# Substitutions in a minibinder against FliT

The target is the Bacillus flagellar protein FliT.

Target sequence: MDKNPSSVEGLIFQTHIQRLQELMAKFVEETITKEEWKELWKLNEQCIEMMASTLEDTNKLSMKESLIPKDESQTLIKLLHESVQKVKNSNKRMEDFFD

Starting binder: SKEDKRELKEILADGYDAFLKALEEMIKILEKDEDELPASTTPRQRRNLEQWIAAAKALIKLLRKLAKLVERRIDKILDE

Predicted starting complex, target first:
Amino acid sequence: MDKNPSSVEGLIFQTHIQRLQELMAKFVEETITKEEWKELWKLNEQCIEMMASTLEDTNKLSMKESLIPKDESQTLIKLLHESVQKVKNSNKRMEDFFD
Amino acid sequence: SKEDKRELKEILADGYDAFLKALEEMIKILEKDEDELPASTTPRQRRNLEQWIAAAKALIKLLRKLAKLVERRIDKILDE
């Protein structure tokens, strides 16, 4: 039961990655539309947020199981959150790059 | 403006570099945890951890490629 959400999240993530790869190929081929360009950056943000959330959850489980030092884990989670915000800012700027 | 595009290139590089480094450090921790998993760990739990480590590595590779592709396009525009 508690593993089914991880399997669904994995499938969603894989689907997002496949679509992102398709959009990147369109960018290289110079056939990407303005709407597809915006989709690329929104999808990229979704993948980043899903990965950050999943790794944070996994890291917290490791702290609970006493597998890693608590201070090291908290520092890394903070760095992850900060870097996600930087990427979200960059992606917001990139959505209008075509213009 | 060319100034705006140079700023955008820097922001892209800084943001993605920070995120990818954080992912790499997290992967190092997860790989260490994988080697030291409790004996009570189920095969499904082990597969799930392995799957997410692989997914993280795949995302790093993809995002590096995306950032490089975009930087090259920005550089081309700046040279025009």

All structures and outcomes here are computed predictions of the interface, not measurements.

Trial 1. Tell me if A22→V with L62→V compromises binding. Prediction: it doesn't; it strengthens it. On binder helix 1, V22 reaches target L79 as well as L80. On helix 2, the shorter V62 gives up target I17 but keeps L20, Q21 and M24. Either valine may be the better hydrophobic fit. Both carry forward, making this design the reference.

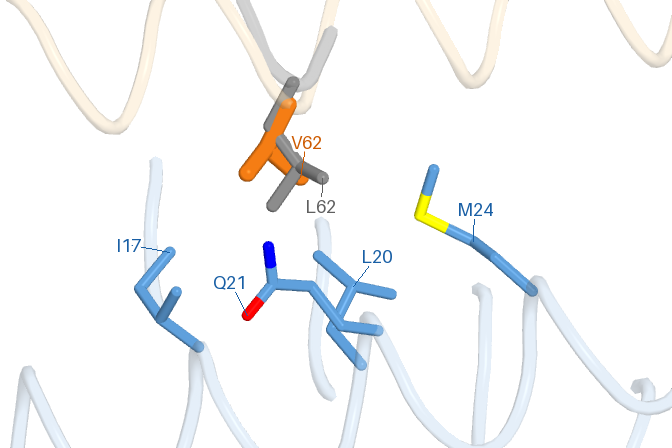
L62→V beside target I17, L20, Q21 and M24, with the old side chain gray, the new one orange and target residues blue. Dashes in these pictures mark polar contacts in a single prediction; a bond that most other predictions lack is treated as absent in the text.

Trial 2. Is binding preserved, improved or reduced following K5→R, V62→A and L69→I? Prediction: reduced. R5 on helix 1 and I69 on helix 2 keep their predecessors' partners, but A62 loses target L20 and only grazes Q21 and M24. Alanine may underfill this site, though it is not tested alone.

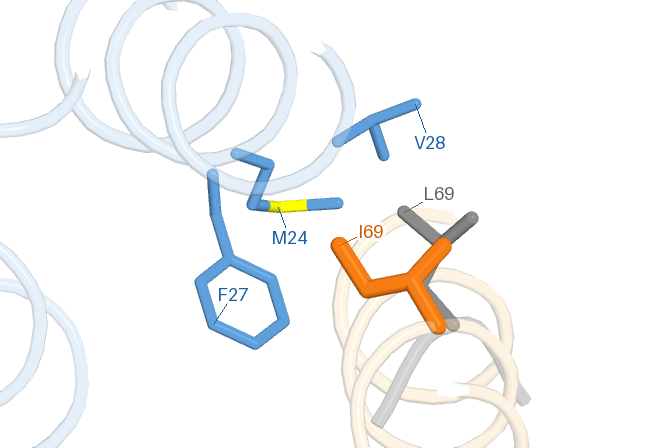
L69→I beside target M24, F27 and V28.

Trial 3. Is complex formation favoured or disfavoured by L12→H with V62→I? Prediction: neither; it is about the same. H12 on helix 1 keeps target M94 and adds W41, while I62 trades target L20 for I17. With no clear gain, the reference stays.

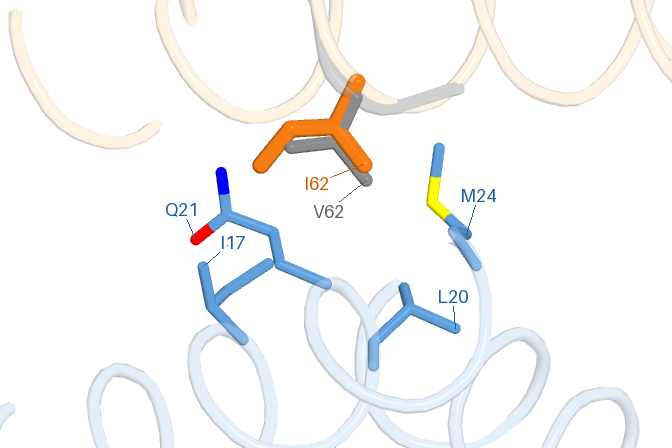
V62→I beside target I17, L20, Q21 and M24.

Trial 4. Does E7→A with I77→M compromise binding? Prediction: no, binding is essentially intact. Helix 1 loses the salt bridge from E7 to target R93, while M77, late in helix 2, settles against target F97. The bridge may be dispensable, or the new packing may offset its loss.

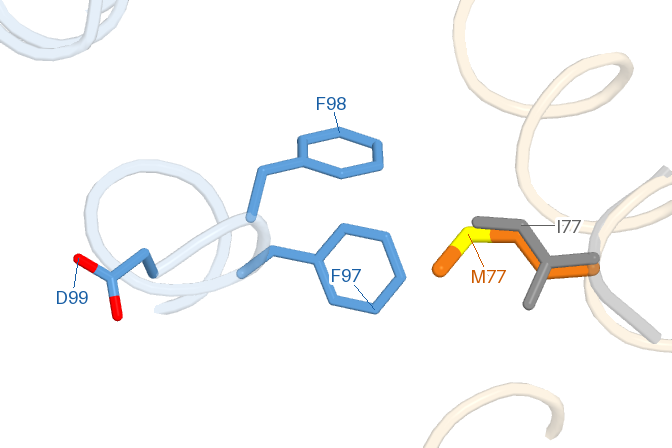
I77→M beside target F97, F98 and D99.

Trial 5. Is binding preserved, improved or reduced after K21→D and R73→G? Prediction: preserved. Position 21 on helix 1 has no lasting contact in either form. Glycine on helix 2 removes R73's hydrogen bond to the target F27 backbone and its packing with F27 and E30, suggesting that these are not essential.

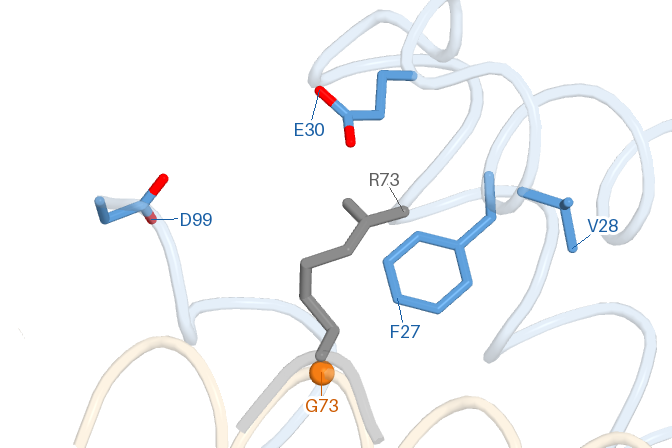
R73→G beside target F27, V28, E30 and D99.

Trial 6. Do G15→L, L69→M and R73→K favour or disfavour the complex? Prediction: they disfavour it. L15 on helix 1 meets target K86, and M69 keeps leucine's partners. K73 exchanges the backbone hydrogen bond for a salt bridge with target E30. Helix 1 loses contact with target L79, S90 and M94, so bulk replacing glycine may displace it.

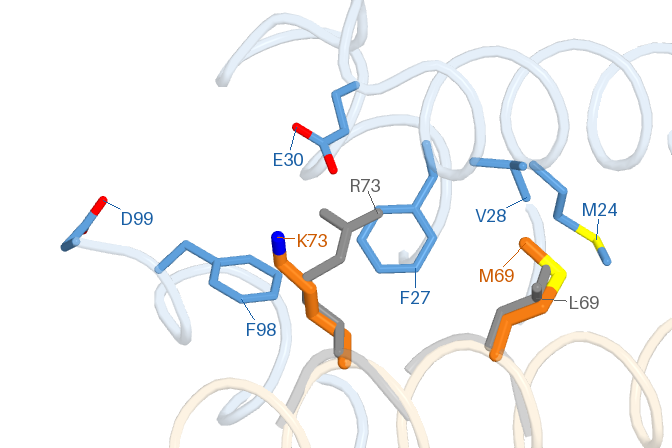
L69→M and R73→K beside target M24, F27, V28, E30, F98 and D99.

Trial 7. Tell me if F19→N with V70→L compromises binding. Prediction: yes, severely; the complex cannot be modelled reliably. In the reference, F19 on helix 1 lies among target I48, L80, S83, V84 and V87, and V70 on helix 2 meets W41 and M94. Small, polar asparagine in that largely hydrophobic pocket is the likelier cause, though L70 may contribute.

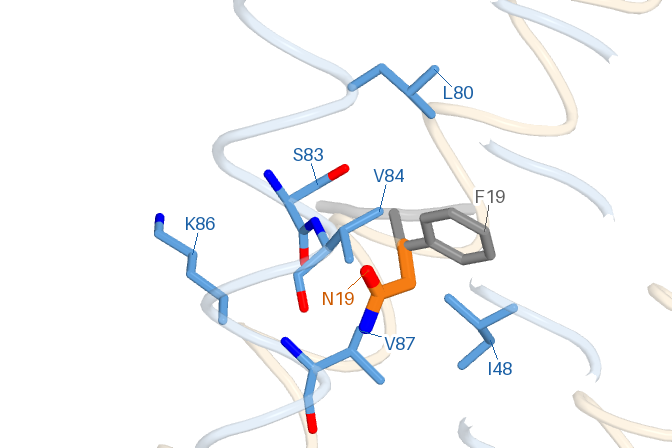
F19→N, with the variant laid onto the earlier design's pose, beside target I48, L80, S83, V84, K86 and V87.

Trial 8. Is binding preserved, improved or reduced following K65→R and L66→M? Prediction: preserved. On helix 2, R65 rests against target M24 as lysine does. M66 keeps target M24 and W41 and exchanges L40 for N44, so a flexible hydrophobic chain seems an adequate replacement for leucine.

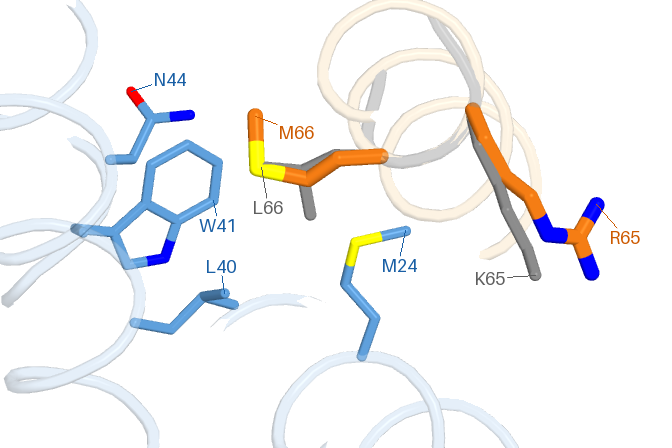
L66→M and K65→R beside target M24, L40, W41 and N44.

Trial 9. Is complex formation favoured or disfavoured by G15→F with I74→N? Prediction: strongly disfavoured. G15 only skims target S83, K86 and V87, whereas F15 presses on K86. N74 on helix 2 loses a marginal contact with target M94. Together with trial 6, this suggests little room at position 15, although neither trial isolates it.

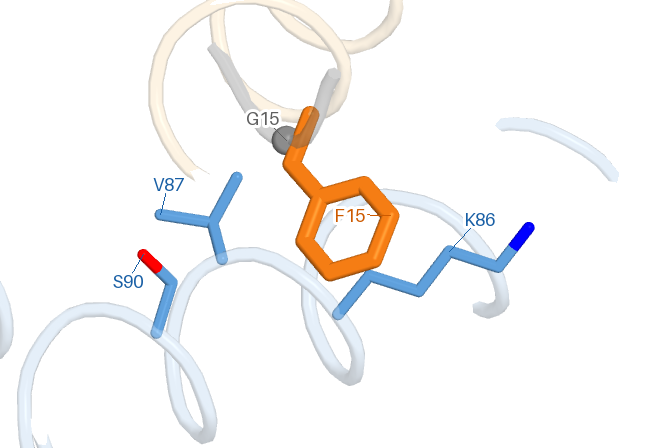
G15→F beside target K86, V87 and S90.

Trial 10. Does T42→L with R44→M compromise binding? Prediction: no, it is much the same. Position 42, in the binder's loop, makes no steady contact either way. Position 44, early in helix 2, shifts from brushing target D2 to brushing N4. Both seem too peripheral for added hydrophobicity to help.

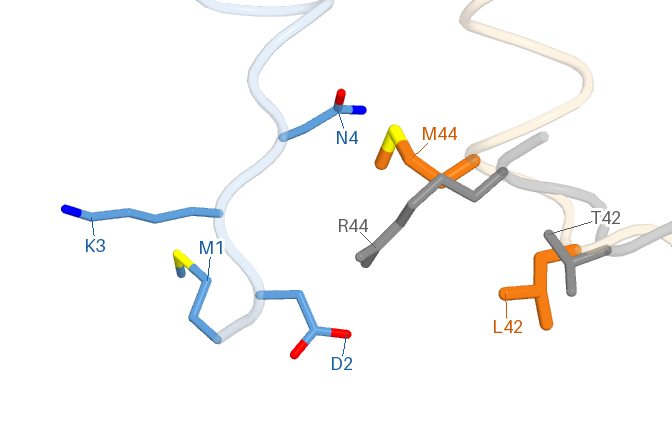
R44→M and T42→L near target M1, D2, K3 and N4.

Trial 11. Is binding preserved, improved or reduced after I11→V, R44→K and L63→I? Prediction: preserved. V11 on helix 1 retains target S90, and K44 loses its faint contact with D2. On helix 2, I63 leaves target I48 and only grazes N44. These conservative substitutions appear tolerated despite the lost packing.

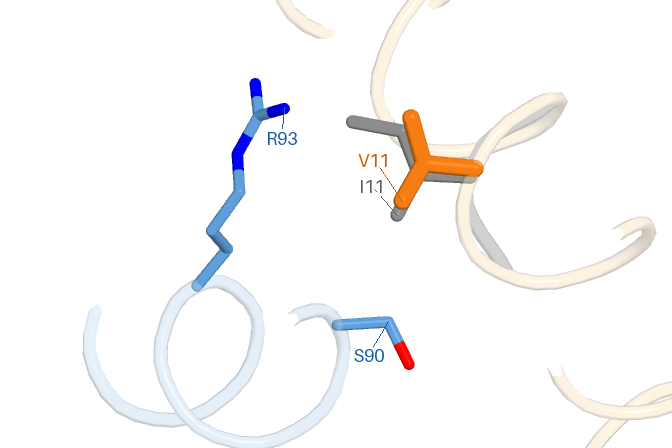
I11→V beside target S90 and R93.

Trial 12. Does E36→M with L66→Y favour or disfavour the complex? Prediction: it strongly disfavours it. M36, ending helix 1, packs more closely with target L67. Y66 keeps target M24, L40 and W41, but binder L69 loses M24 and V70 loses W41. The rigid ring may crowd a site that accepts leucine and methionine.

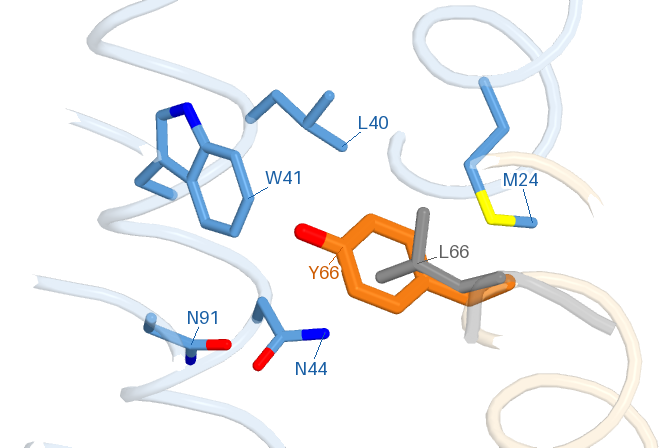
L66→Y beside target M24, L40, W41, N44 and N91.

Trial 13. Tell me if L12→Q, L66→F and L69→A compromise binding. Prediction: yes, binding weakens. Q12 keeps target M94. F66 adds target F27, but binder V70 again loses W41, consistent with crowding by a ring. A69 loses target M24 and hardly reaches F27 and V28, so missing hydrophobic packing could also be responsible.

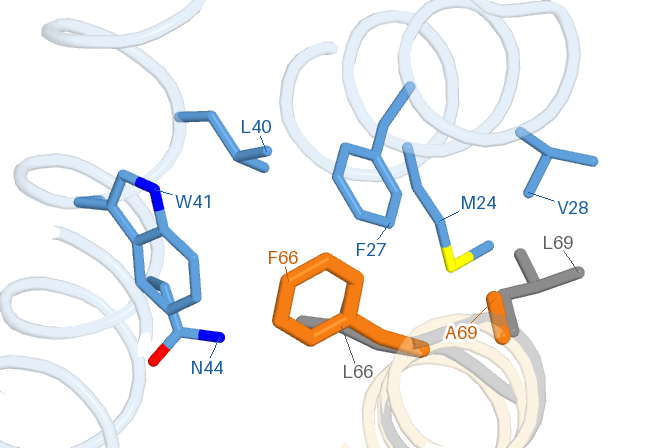
L66→F and L69→A beside target M24, F27, V28, L40, W41 and N44.

Trial 14. Is binding preserved, improved or reduced following A18→L, V62→M and L63→Y? Prediction: greatly reduced. L18 on helix 1 gains packing with target S83, M62 trades Q21 for I17, and Y63 adds hydrogen bonds to N44. Meanwhile, binder L59 loses target C47 and L69 loses M24. The combined bulk may unseat helix 2.

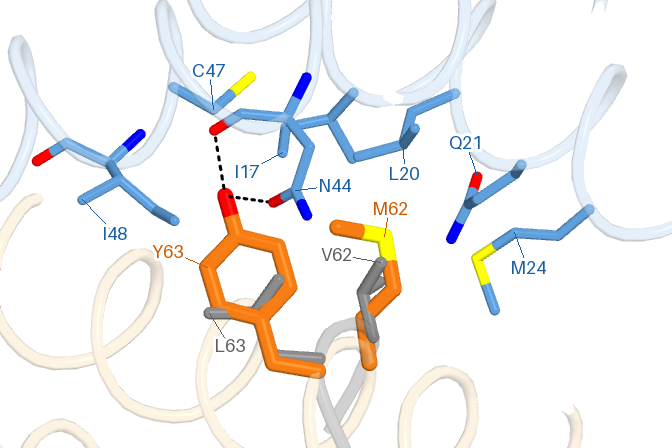
V62→M and L63→Y beside target I17, L20, Q21, M24, N44, C47 and I48.

Trial 15. Is complex formation favoured or disfavoured by L12→I with V62→I? Prediction: neither. I12 adds target S90 to M94, and I62 adds I17 while keeping valine's partners. As in trial 3, binder L69 loses target M24, which may cancel the gains.

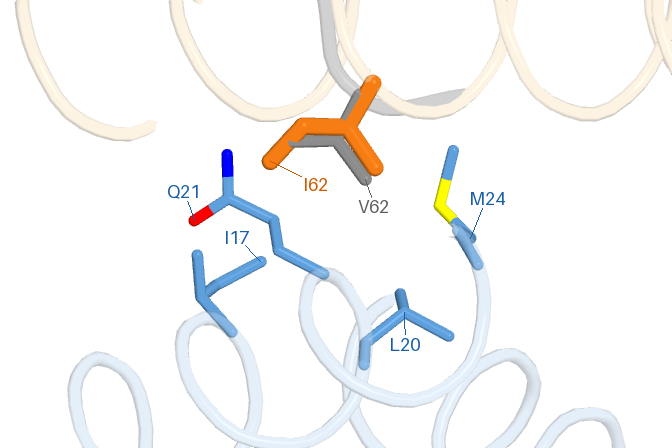
V62→I beside target I17, L20, Q21 and M24.

Trial 16. Do V22→M, M26→Y and R44→Y compromise binding? Prediction: no, it holds about level. M22 keeps target L79 and L80. Further along helix 1, Y26 adds target L76 and a hydrogen bond to N59, while Y44 hydrogen-bonds to N4. Binder E7 loses its salt bridge. Larger residues seem to fit here without clear benefit.

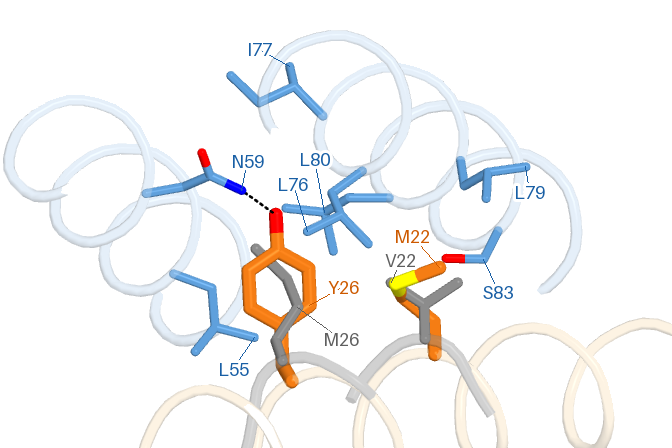
M26→Y and V22→M beside target L55, N59, L76, I77, L79, L80 and S83.

Trial 17. Is binding preserved, improved or reduced after K5→Y, I11→N and W52→K? Prediction: improved. Y5 keeps target F97, where a ring may suit an aromatic partner, and N11 only brushes S90 and R93. On helix 2, K52 gives up tryptophan's contacts with target E9 and M51, keeps T54 and hydrogen-bonds to T58. No substitution can be credited alone; all three enter the new reference.

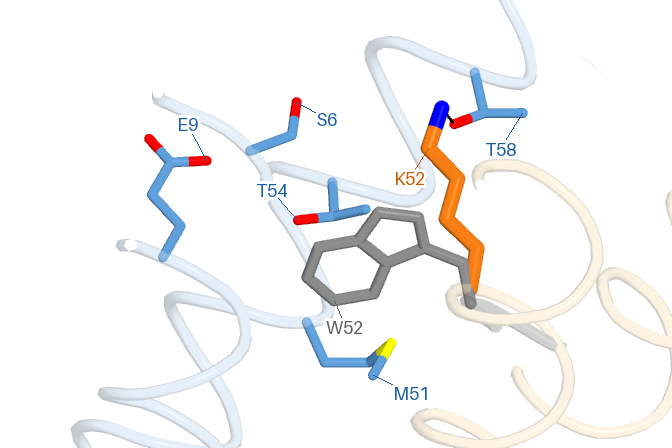
W52→K beside target S6, E9, M51, T54 and T58.

Trial 18. Does K52→M with L59→I favour or disfavour the complex? Prediction: it strongly disfavours it. M52 lies against target T54, L55 and T58 but loses the hydrogen bond. I59 on helix 2 trades target C47 for I17, and binder A55 loses F13. The missing polar tip or isoleucine's branching near the backbone could be responsible.

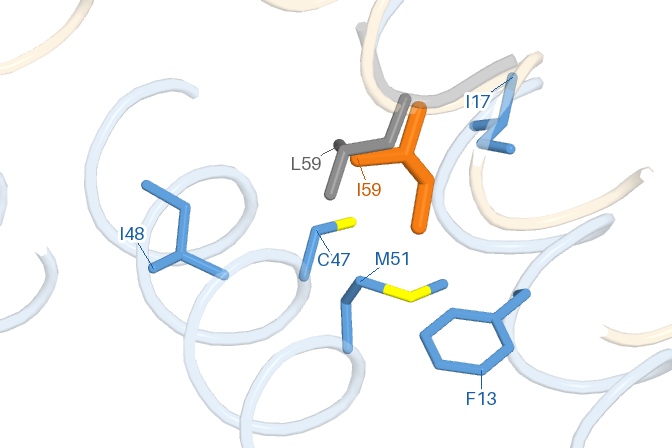
L59→I beside target F13, I17, C47, I48 and M51.

Trial 19. Tell me if D14→E with A56→G compromises binding. Prediction: no, it is roughly unchanged. The longer E14 on helix 1 forms a new salt bridge with target K86, while G56 on helix 2 nearly loses M51. The effects may cancel or both be small, and the reference stays.

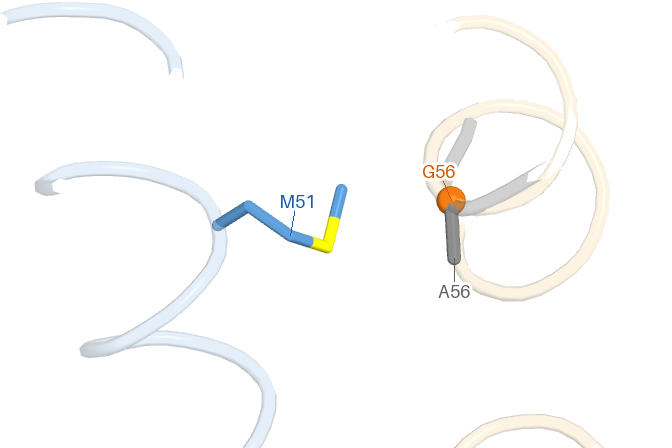
A56→G beside target M51.

The best design overall comes from trial 17. It carries K5→Y, I11→N, A22→V, W52→K and L62→V and is predicted to bind better than the starting binder, with a confidently modelled interface.

Final binder: SKEDYRELKENLADGYDAFLKVLEEMIKILEKDEDELPASTTPRQRRNLEQKIAAAKALIKVLRKLAKLVERRIDKILDE

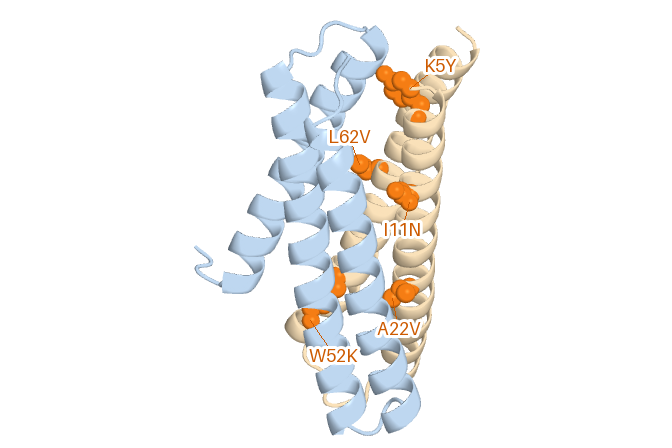
The final complex, with the target pale blue, the binder pale orange and side chains that differ from the start as orange spheres.

The predictions favour close-fitting hydrophobic side chains along both binder helices, though every trial combines substitutions, so individual preferences are inferred. Helix 1 is best served by phenylalanine at 19, among target I48, L80, V84 and V87, and valine or methionine at 22, against L79 and L80. Binder Y16, never varied, hydrogen-bonds to target N44 and N91. Helix 2 favours leucine at 59 against target F13, C47 and M51, valine or isoleucine at 62 near Q21 and M24, leucine or methionine at 66 near W41, and leucine at 69 against F27 and V28. Lysine at 52 offers a polar partner for target T58.

On the binder, the predictions argue against bulk at 15, aromatic rings at 63 and 66, asparagine at 19 and alanine at 62 or 69. Changes to the peripheral contacts of positions 7, 14, 44 and 73 appear to offer little.